The binder covers a patch of the phenylalanine-tRNA ligase beta subunit from Burkholderiales where a short helix, several strands and nearby loops meet. Aliphatic and aromatic side chains make up much of this surface, with charged groups on both the helix and the strands. The binder is an antibody Fv with a heavy chain (HC) and a light chain (LC). All structures and outcomes here are computed predictions of binding, not measurements.

Target sequence: MDFFDVKGDVQALCAGAGELDWSPSSHPALHPGRSAEAHLNGHVLGVVGELHPLWVQRYNLQQAPVVFELDAAMLQVQAMPAFQPINRMPMVQRDLAFQVSVAIRYADMEAAMRSALKNEPLCGIIRSAQIFDIFQPQGEAELKSIAFRLRLQDVQTLTDARVDAACNALIDVVTRATGAQLRH

Starting design: VH: EVQLVESGGGLVQPGGSLRLSCAASGFDLDDYITHWVRQAPGKGLEWVAYILTYEGSTSYADSVKGRFTISADTSKNTAYLQMNSLRAEDTAVYYCARDDPPERFTLSAILQIPIAYWGQGTLVTVSS VL: DIQMTQSPSSLSASVGDRVTITCRASQSILSGLAWYQQKPGKAPKLLIYSASSLQSGVPSRFSGSRSGTDFTLTISSLQPEDFATYYCQQNYGGTLTFGQGTKVEIK

This is the structural model for those sequences.
């Protein structure tokens, strides 16, 4: 995945949320020629860019990863009215990191996750799956890691077994759709 | 031990010039971002400039843009601040400072690298 | 550029007090905010980076938080060595900006 692929993924994330614009970024951690600041409805949404060569060298990375930080609050768009029952049970959080070919876009991963949430009965307790980190593991030239935060909740107390079953079902769908491998 | 030692401060007339030096030891300037930060007597901190010595990229505060130039000589492990067209409001203690990048690479940490190491400061007085 | 409005400009407090200092950015800076402590005649000392991450060696009574463009430094139980001036600083943009400072004095 390169800088332009991540820009495309941000564009897709903002579909229906408003007008997305880009301007040059001067962030010192980012490559001066392959970085940009995103604006949603005229407000700063965040930055996207290739890691500056200084940090690529310092961390002995095989190639420059594309890095970003986005304001999650600005990405939350109220859907058309749909009732959501108030649920008072505790939320459970799980973080999953997938290692995947650089050719696979964030949008492909998101589509696979949406498919699992829609179609897999075991995933019914997964309320959200949100990207929170992208990085390139040291020594990997053709692979990248994408980290997702899952929030799970049911109308009854969640057991570790049900959480694990939901996570494993999601992993199976994502793996079949994208070739991604769970990292651990 | 990480050390930053500023020198070159002193008294100068308005419109004059001065060159500050920041001698670094315990690390290579080429591996970090070097900053100048100033503080007028009795006042708050004001960031002045930074340089990424790896490729020479620079950034300046609006208050000094066009008058000050940050540079570095990596063979001497020393950063410089050339100050031209000095004004009374440039009177300050000038600190040299270095960032503190994380030990391990993570996406969430690399975009928010703080300034963490500071020199003792050198006083610049601009007065007739 | 990005302005950082810090409040209060000064406060008086006793040892053991909970102290709260706020900083507001003129635009979104995401989590790109650091907090510094400075004592007279000394260089600043980093306390908090990335809005809420505690720098190594800084006591756990210091904490930082973010709500939108509003940032807060909290000292849960003020100690004698905490009487100093505190600055916020944004490092999100291509330029860096400090708040004007908050002096914490002994009551």
């Amino acid at each position: 995945m390169d800088f332009f692929d991540v820009k495309g993924d941000v564009q897709a994330l903002c579909a229906g949320a408003g007008e997305l614009d880009w301007s040059p970024s001067s962030h010192p951690a980012l490559h001066p020629g392959r970085s940009a600041e995103a604006h949603l409805n005229g407000h700063v949404l965040g930055v996207v860019g290739e890691l500056h060569p200084l940090w690529v060298q310092r961390y002995n990375l095989q190639q420059a990863p594309v890095v970003f930080e986005l304001d999650a609050a600005m990405l939350q768009v109220q859907a058309m009215p749909a009732f959501q029952p108030i649920n008072r049970m505790p939320m459970v959080q799980r973080d999953l990191a997938f290692q995947v070919s650089v050719a696979i876009r964030y949008a492909d991963m998101e589509a696979a996750m949406r498919s699992a949430l829609k179609n897999e009965p075991l995933c019914g307790i997964i309320r959200s799956a949100q990207i929170f980190d992208i990085f390139q593991p040291q020594g990997e030239a053709e692979l990248k890691s994408i980290a997702f935060r899952l929030r799970l909740q049911d109308v009854q107390t969640l057991t570790d077994a049900r959480v694990d079953a939901a996570c494993n079902a999601l992993i199976d769908v994502v793996t079949r759709a994208t070739g991604a491998q769970l990292r651990h | 031990e990480v050390q930053l030692v500023e020198s070159g401060g002193g008294l100068v007339q308005p419109g004059g010039s001065l060159r500050l030096s920041c001698a670094a030891s315990g690390f290579d300037l080429d591996d970090y971002i070097t900053h100048w930060v100033r503080q007028a007597p009795g006042k708050g901190l004001e960031w002045v400039a930074y340089i990424l010595t790896y490729e020479g990229s620079t950034s300046y505060a609006d208050s000094v843009k066009g008058r000050f130039t940050i540079s570095a000589d990596t063979s001497k492990n020393t950063a410089y601040l050339q100050m031209n067209s000095l004004r009374a409001e440039d009177t300050a203690v000038y600190y040299c400072a270095r960032d503190d990048p994380p030990e391990r690479f993570t996406l969430s940490a690399i975009l928010q690298i703080p300034i963490a190491y500071w020199g003792q400061g050198t006083l610049v007085t601009v007065s007739s | 550029d990005i302005q950082m409005t810090q409040s209060p400009s000064s406060l008086s407090a006793s040892v053991g007090d909970r102290v709260t200092i706020t900083c507001r950015a003129s635009q979104s800076i995401l989590s790109g905010l650091a907090w510094y402590q400075q004592k007279p005649g000394k260089a600043p000392k980093l306390l908090i980076y990335s809005a809420s991450s505690l720098q190594s060696g800084v006591p756990s009574r210091f904490s930082g938080s973010r709500s939108g463009t509003d940032f807060t430094l909290t000292i849960s139980s003020l100690q004698p060595e905490d009487f100093a001036t505190y600055y916020c600083q944004q490092n999100y943009g291509g330029t860096l900006t400090f708040g004007q400072g908050t002096k914490v004095e002994i009551k």

Numbering is sequential along each chain rather than following an antibody scheme, and residues without an HC or LC label belong to the target. Initially, CDR-H1 and CDR-H2 meet loop residues P28 and H52 and the helix running from P53 to Y59. CDR-H3 reaches from that helix to the strand bearing V67, while the LC lies against E37, V44, E69 and D71. Each step mutates the best design so far, the template, and is compared with it.

The first step, HC F105W in CDR-H3, is predicted to be tolerated, with no gain. The phenylalanine packs against L51, Y59 and P65, and the larger indole also reaches L61 and V67. However, HC L111 loses its packing on F68 and E69, which may offset the extra coverage. The template is unchanged.

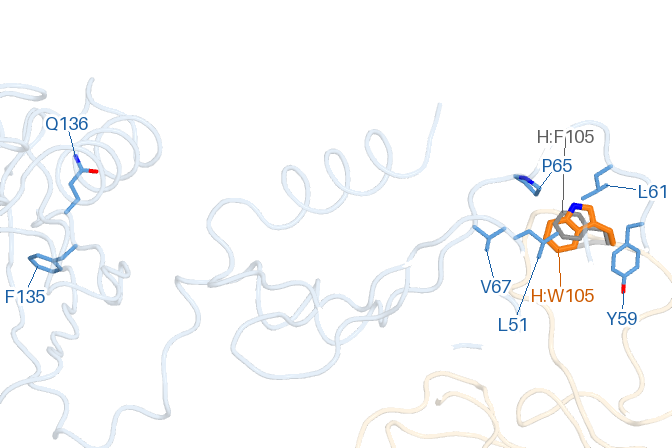
HC F105W beside L51, Y59, L61, P65 and V67, with the old side chain in gray, the new one in orange and target residues in blue. The close-ups each come from a single predicted structure, whose polar contacts are dashed; the discussion ignores those that don't recur across predictions.

Combining HC Y50L in CDR-H2 with LC L30R in CDR-L1 leaves predicted binding about the same. Leucine preserves the tyrosine's contact with P28. The arginine forms a salt bridge with E69 but gives up the packing that LC L30 had on G46 and D71. The pose also shifts, and HC Y32 loses contact with R58. Gains and losses appear to balance, and neither mutation is kept.

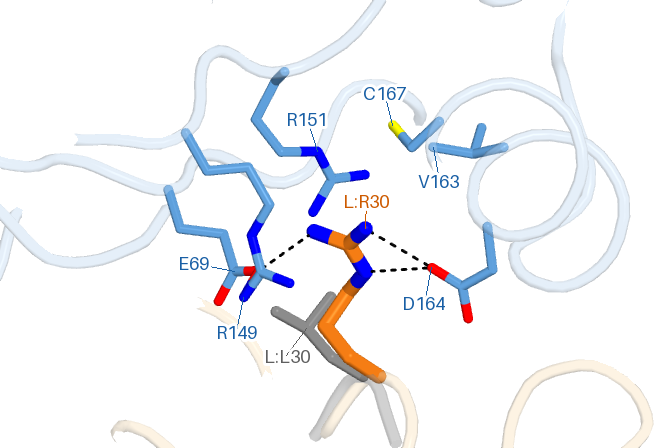
LC L30R with E69, R149 and R151, showing the old binder superposed on the new pose.

LC S31N in CDR-L1 makes no real difference to the prediction. Serine hydrogen-bonds to E69 through both backbone and side chain, whereas asparagine retains only the side-chain interaction. Either small polar residue seems to suit this carboxylate, and serine stays.

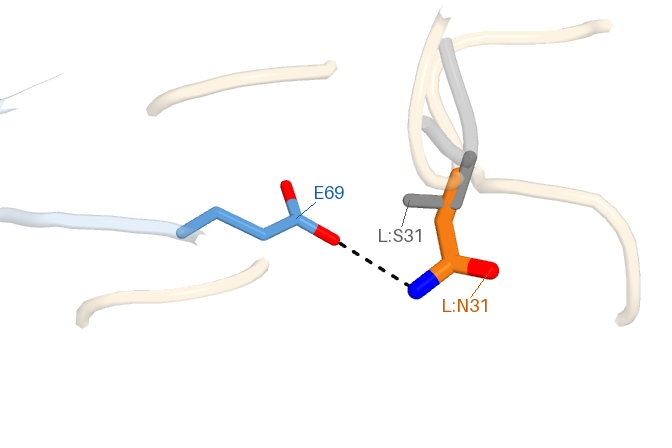
LC S31N next to E69.

The CDR-H2 pair HC Y54H/E55Y comes out level with the template. HC Y54 packs on P53 and L54 and hydrogen-bonds to Q57, while histidine only grazes the helix. The incoming HC Y55 takes over those contacts and adds a hydrogen bond to the P53 backbone, though the glutamate's bond to H52 is lost. One tyrosine apparently substitutes for the other, and the pair is not adopted.

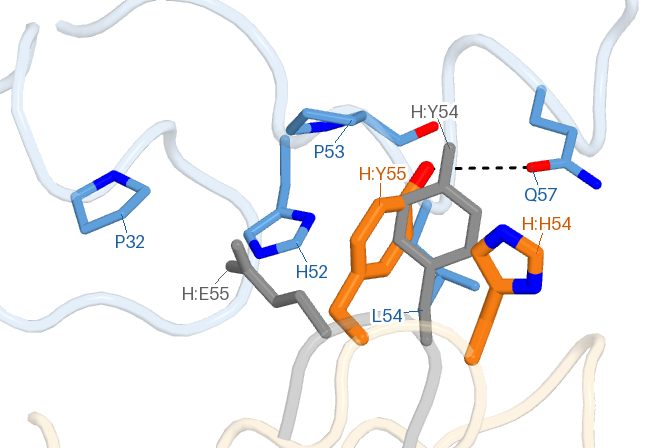
HC Y54H/E55Y near H52, P53, L54 and Q57.

HC L52I, also in CDR-H2, is predicted to be advantageous. Leucine packs on P28 and H52, and isoleucine on H52 and L54, with the P28 contact reappearing in later models. Nearby, HC Y54 gains packing on Q57, and LC G94 gains a backbone hydrogen bond to S26. Branching closer to the backbone may fit the start of the helix better. This design becomes the template.

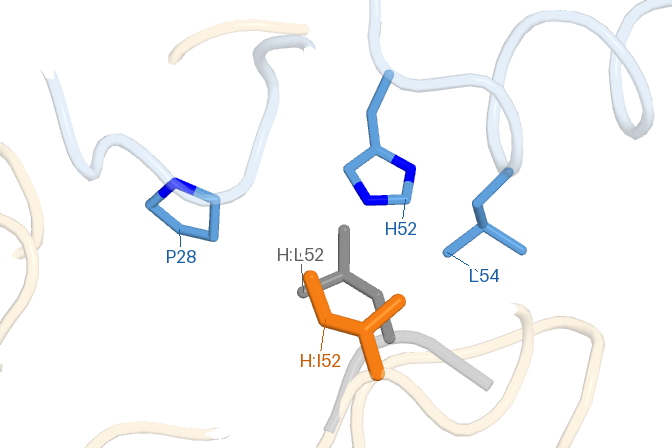
HC L52I among P28, H52 and L54.

With HC T106N in CDR-H3, predicted binding is essentially unchanged. Threonine touches Q138, outside the main patch, and asparagine finds no consistent partner. That peripheral contact seems dispensable, and the template stands.

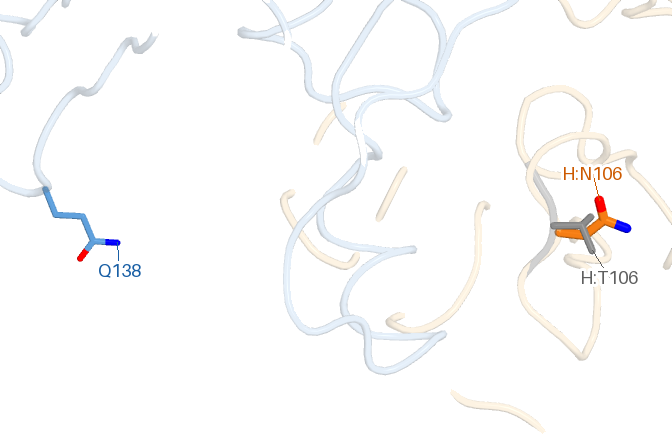
HC T106N near Q138.

HC P101E in CDR-H3, together with LC G94A in CDR-L3, is predicted to be severely damaging. In the template, the proline packs on W55 and R58, and the glycine backbone bonds to S26. The mutant cannot be placed on the target with confidence, so its contacts are unknown. Replacing a rigid proline or a flexible glycine could disturb either loop, but the effects cannot be separated. Both mutations are discarded.

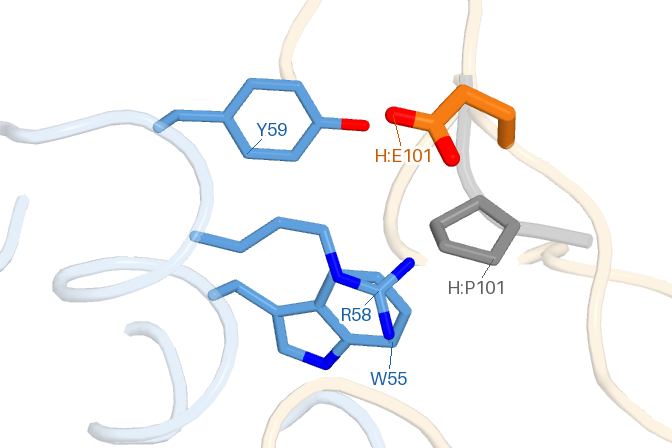
HC P101E with W55, R58 and Y59.

HC R104E/L107Y in CDR-H3, with LC S28N in CDR-L1, comes out ahead in the prediction. HC position 104 only brushes Y59, whichever charge it carries. HC L107 packs on V67 and Q136, while tyrosine lies against P65 and V67, presenting a broad ring to these nonpolar residues. The asparagine keeps the serine's packing on V44 and adds hydrogen bonds to the V44 backbone and to D71. The ring and the amide are both plausible contributors, though neither is isolated. All three mutations enter the template.

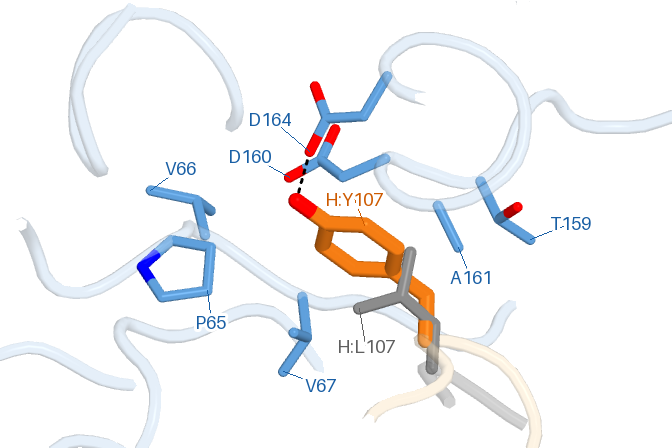
HC L107Y beside P65, V66 and V67.

HC Y107F is predicted to be tolerated without improving on the template. Phenylalanine packs on P65 and V67 just as tyrosine does, suggesting that the hydroxyl contributes little. Tyrosine is retained.

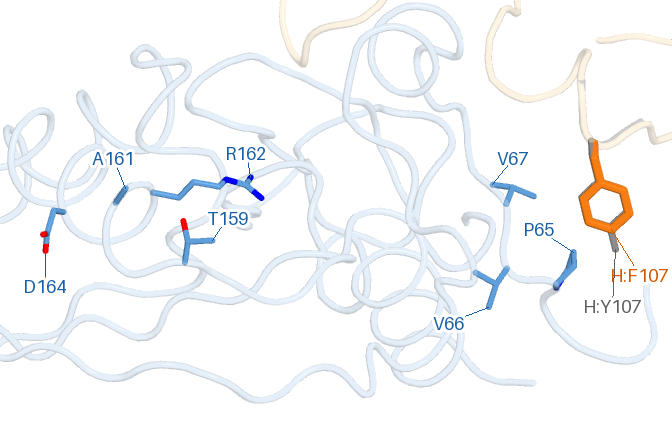
HC Y107F beside P65, V66 and V67.

Predicted binding is far weaker with HC I52N/I110L and LC N28S. At HC position 52, the polar asparagine keeps L54 but loses P28 and H52. In CDR-H3, leucine preserves the isoleucine's packing on L51 and Y59 but loses W55. The return to serine in the LC removes the hydrogen bonds to V44 and D71. Thinning three separate parts of the interface probably explains the drop, although each share is unknown. None of these mutations is carried forward.

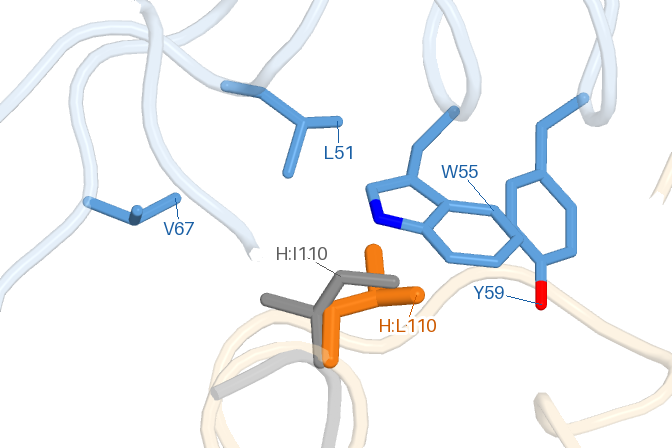
HC I110L among L51, W55, Y59 and V67.

HC Y32K in CDR-H1, paired with LC L30I, falls behind in the prediction. The tyrosine only lightly touches L54 and R58 in this template, but lysine brings a positive charge close to R58. Isoleucine keeps the leucine's packing on E69 and D71 and loses G46, and LC Y92 no longer packs on E37. Charge repulsion is a reasonable suspect, though poorer LC packing may contribute. The template is kept.

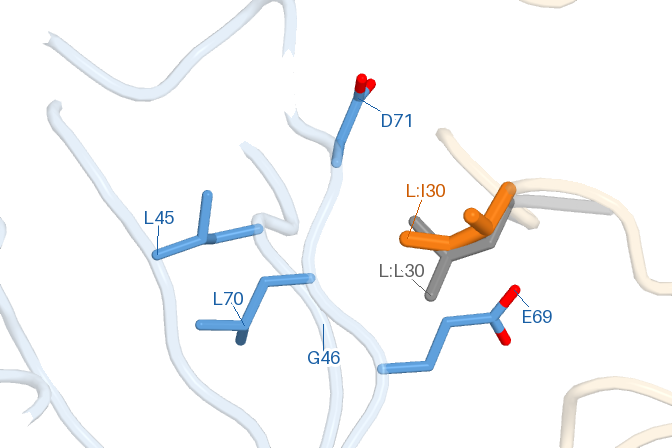
LC L30I near G46, E69 and D71, with the old binder superposed on the new pose.

HC P101I/L107 substitutions are not tested alone here: the step is HC P101I/Y107L with LC S31R, and it is predicted to be damaging. Isoleucine extends the proline's contact with W55 to R58 and Y59, and HC D99 gains a salt bridge with R58. On the other side, HC L107 holds V67 but loses P65, and arginine keeps only the serine's backbone bond to E69. HC F105 also loses P65, and HC L111 loses V67 and F68. Gains on the helix seem not to repay the losses around the strand, and the step is rejected.

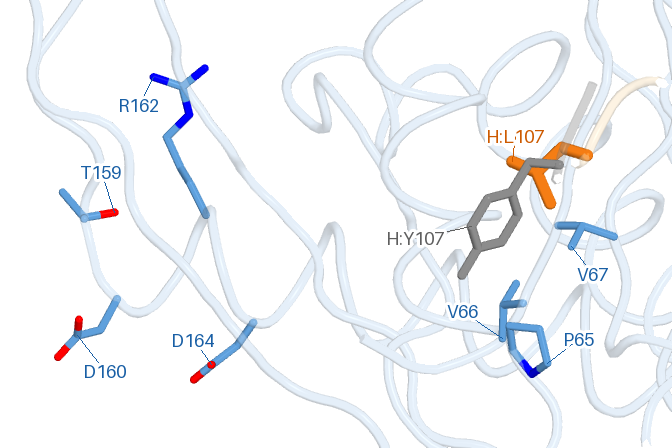
HC Y107L beside P65, V66 and V67.

For HC I113L in CDR-H3 with LC Y92F in CDR-L3, predicted binding is stronger. HC I113 packs only on W55, whereas leucine also reaches P28 and A29, and HC I33 regains contact with P28. Phenylalanine keeps the tyrosine's packing on E37, V44 and V47 without its hydrogen bond to E37, and HC Q112 loses its bond to E69. Fuller nonpolar packing may outweigh these polar losses, but neither mutation can be credited alone. Both join the template.

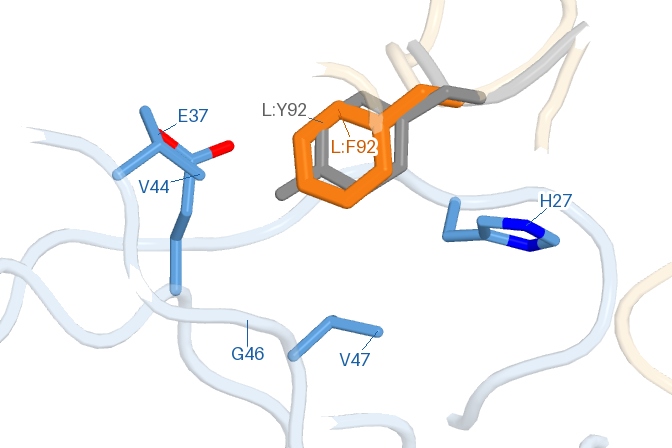
LC Y92F among H27, E37, V44 and V47.

HC E103Y in CDR-H3 with LC G93S in CDR-L3 comes out behind in the prediction. Glutamate and tyrosine both make only marginal contact with Y59, and LC position 93 goes from grazing P28 to grazing S26. These contacts do not explain the decline, and the pair is dropped.

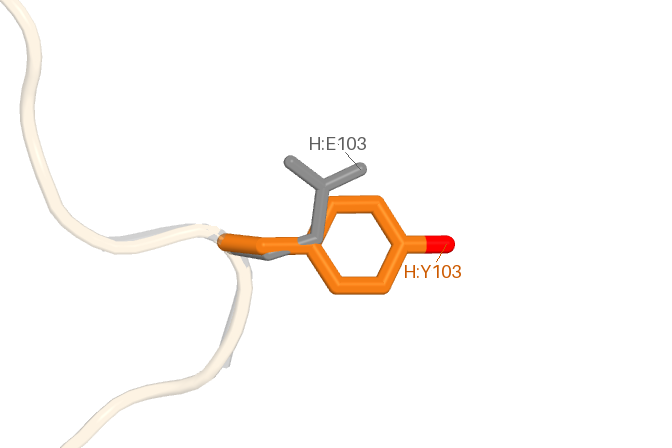
HC E103Y, with no target residue close enough to be drawn.

HC D31E/Q112R, in CDR-H1 and CDR-H3 respectively, is predicted to be neutral. Either acid at HC position 31 merely skims L54, W55 and R58. The arginine forms a salt bridge with E69, which glutamine scarcely touches, but LC S31 loses its hydrogen bonds to the same residue. E69 seems simply to exchange partners, and the template remains.

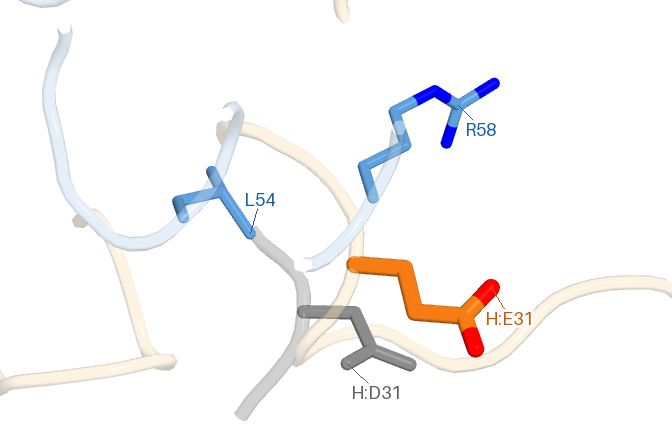
HC D31E near L54 and R58, in the design that also carries HC Q112R.

On its own, HC D31E is likewise predicted to be tolerated. A backbone hydrogen bond to R58 appears where aspartate made only slight contact, but it brings no evident benefit, so aspartate stays.

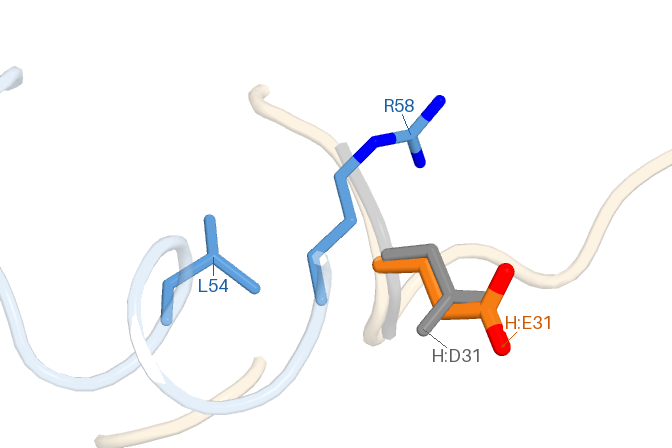
HC D31E alone, near L54 and R58.

The best design overall carries HC L52I/R104E/L107Y/I113L and LC S28N/Y92F. Its predicted binding is far stronger than that of the starting design, and its interface is modelled with moderate confidence.

Final design: VH: EVQLVESGGGLVQPGGSLRLSCAASGFDLDDYITHWVRQAPGKGLEWVAYIITYEGSTSYADSVKGRFTISADTSKNTAYLQMNSLRAEDTAVYYCARDDPPEEFTYSAILQLPIAYWGQGTLVTVSS VL: DIQMTQSPSSLSASVGDRVTITCRASQNILSGLAWYQQKPGKAPKLLIYSASSLQSGVPSRFSGSRSGTDFTLTISSLQPEDFATYYCQQNFGGTLTFGQGTKVEIK

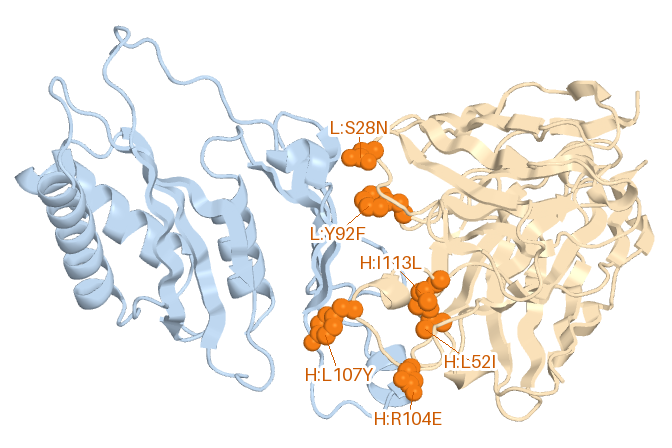
The final complex, with the target in pale blue, the binder in pale orange and side chains that differ from the start as orange spheres.

The predictions favor broad nonpolar coverage of this target. In CDR-H3, that means aromatic rings at HC positions 105 and 107 over P65 and its neighbors, and aliphatic residues at HC I110, L111 and L113 against L51, W55, Y59, V67 and the P28 loop. In CDR-H2, they favor isoleucine at HC position 52, with a nearby tyrosine to meet the helix. On the LC, the preferred arrangement has phenylalanine at position 92 over V44 and V47, leucine at 30, and small hydrogen-bonding residues at 28 and 31 facing the V44 backbone, D71 and E69. Framework residue LC R66 also pairs with D71, though it is never varied.

New salt bridges to E69 bring no predicted gain in the combinations tried. The changes to avoid, each seen only alongside other mutations, are a positive charge beside R58, a polar residue at HC position 52, lost packing on W55 or P65, and replacement of HC P101 or the CDR-L3 glycines.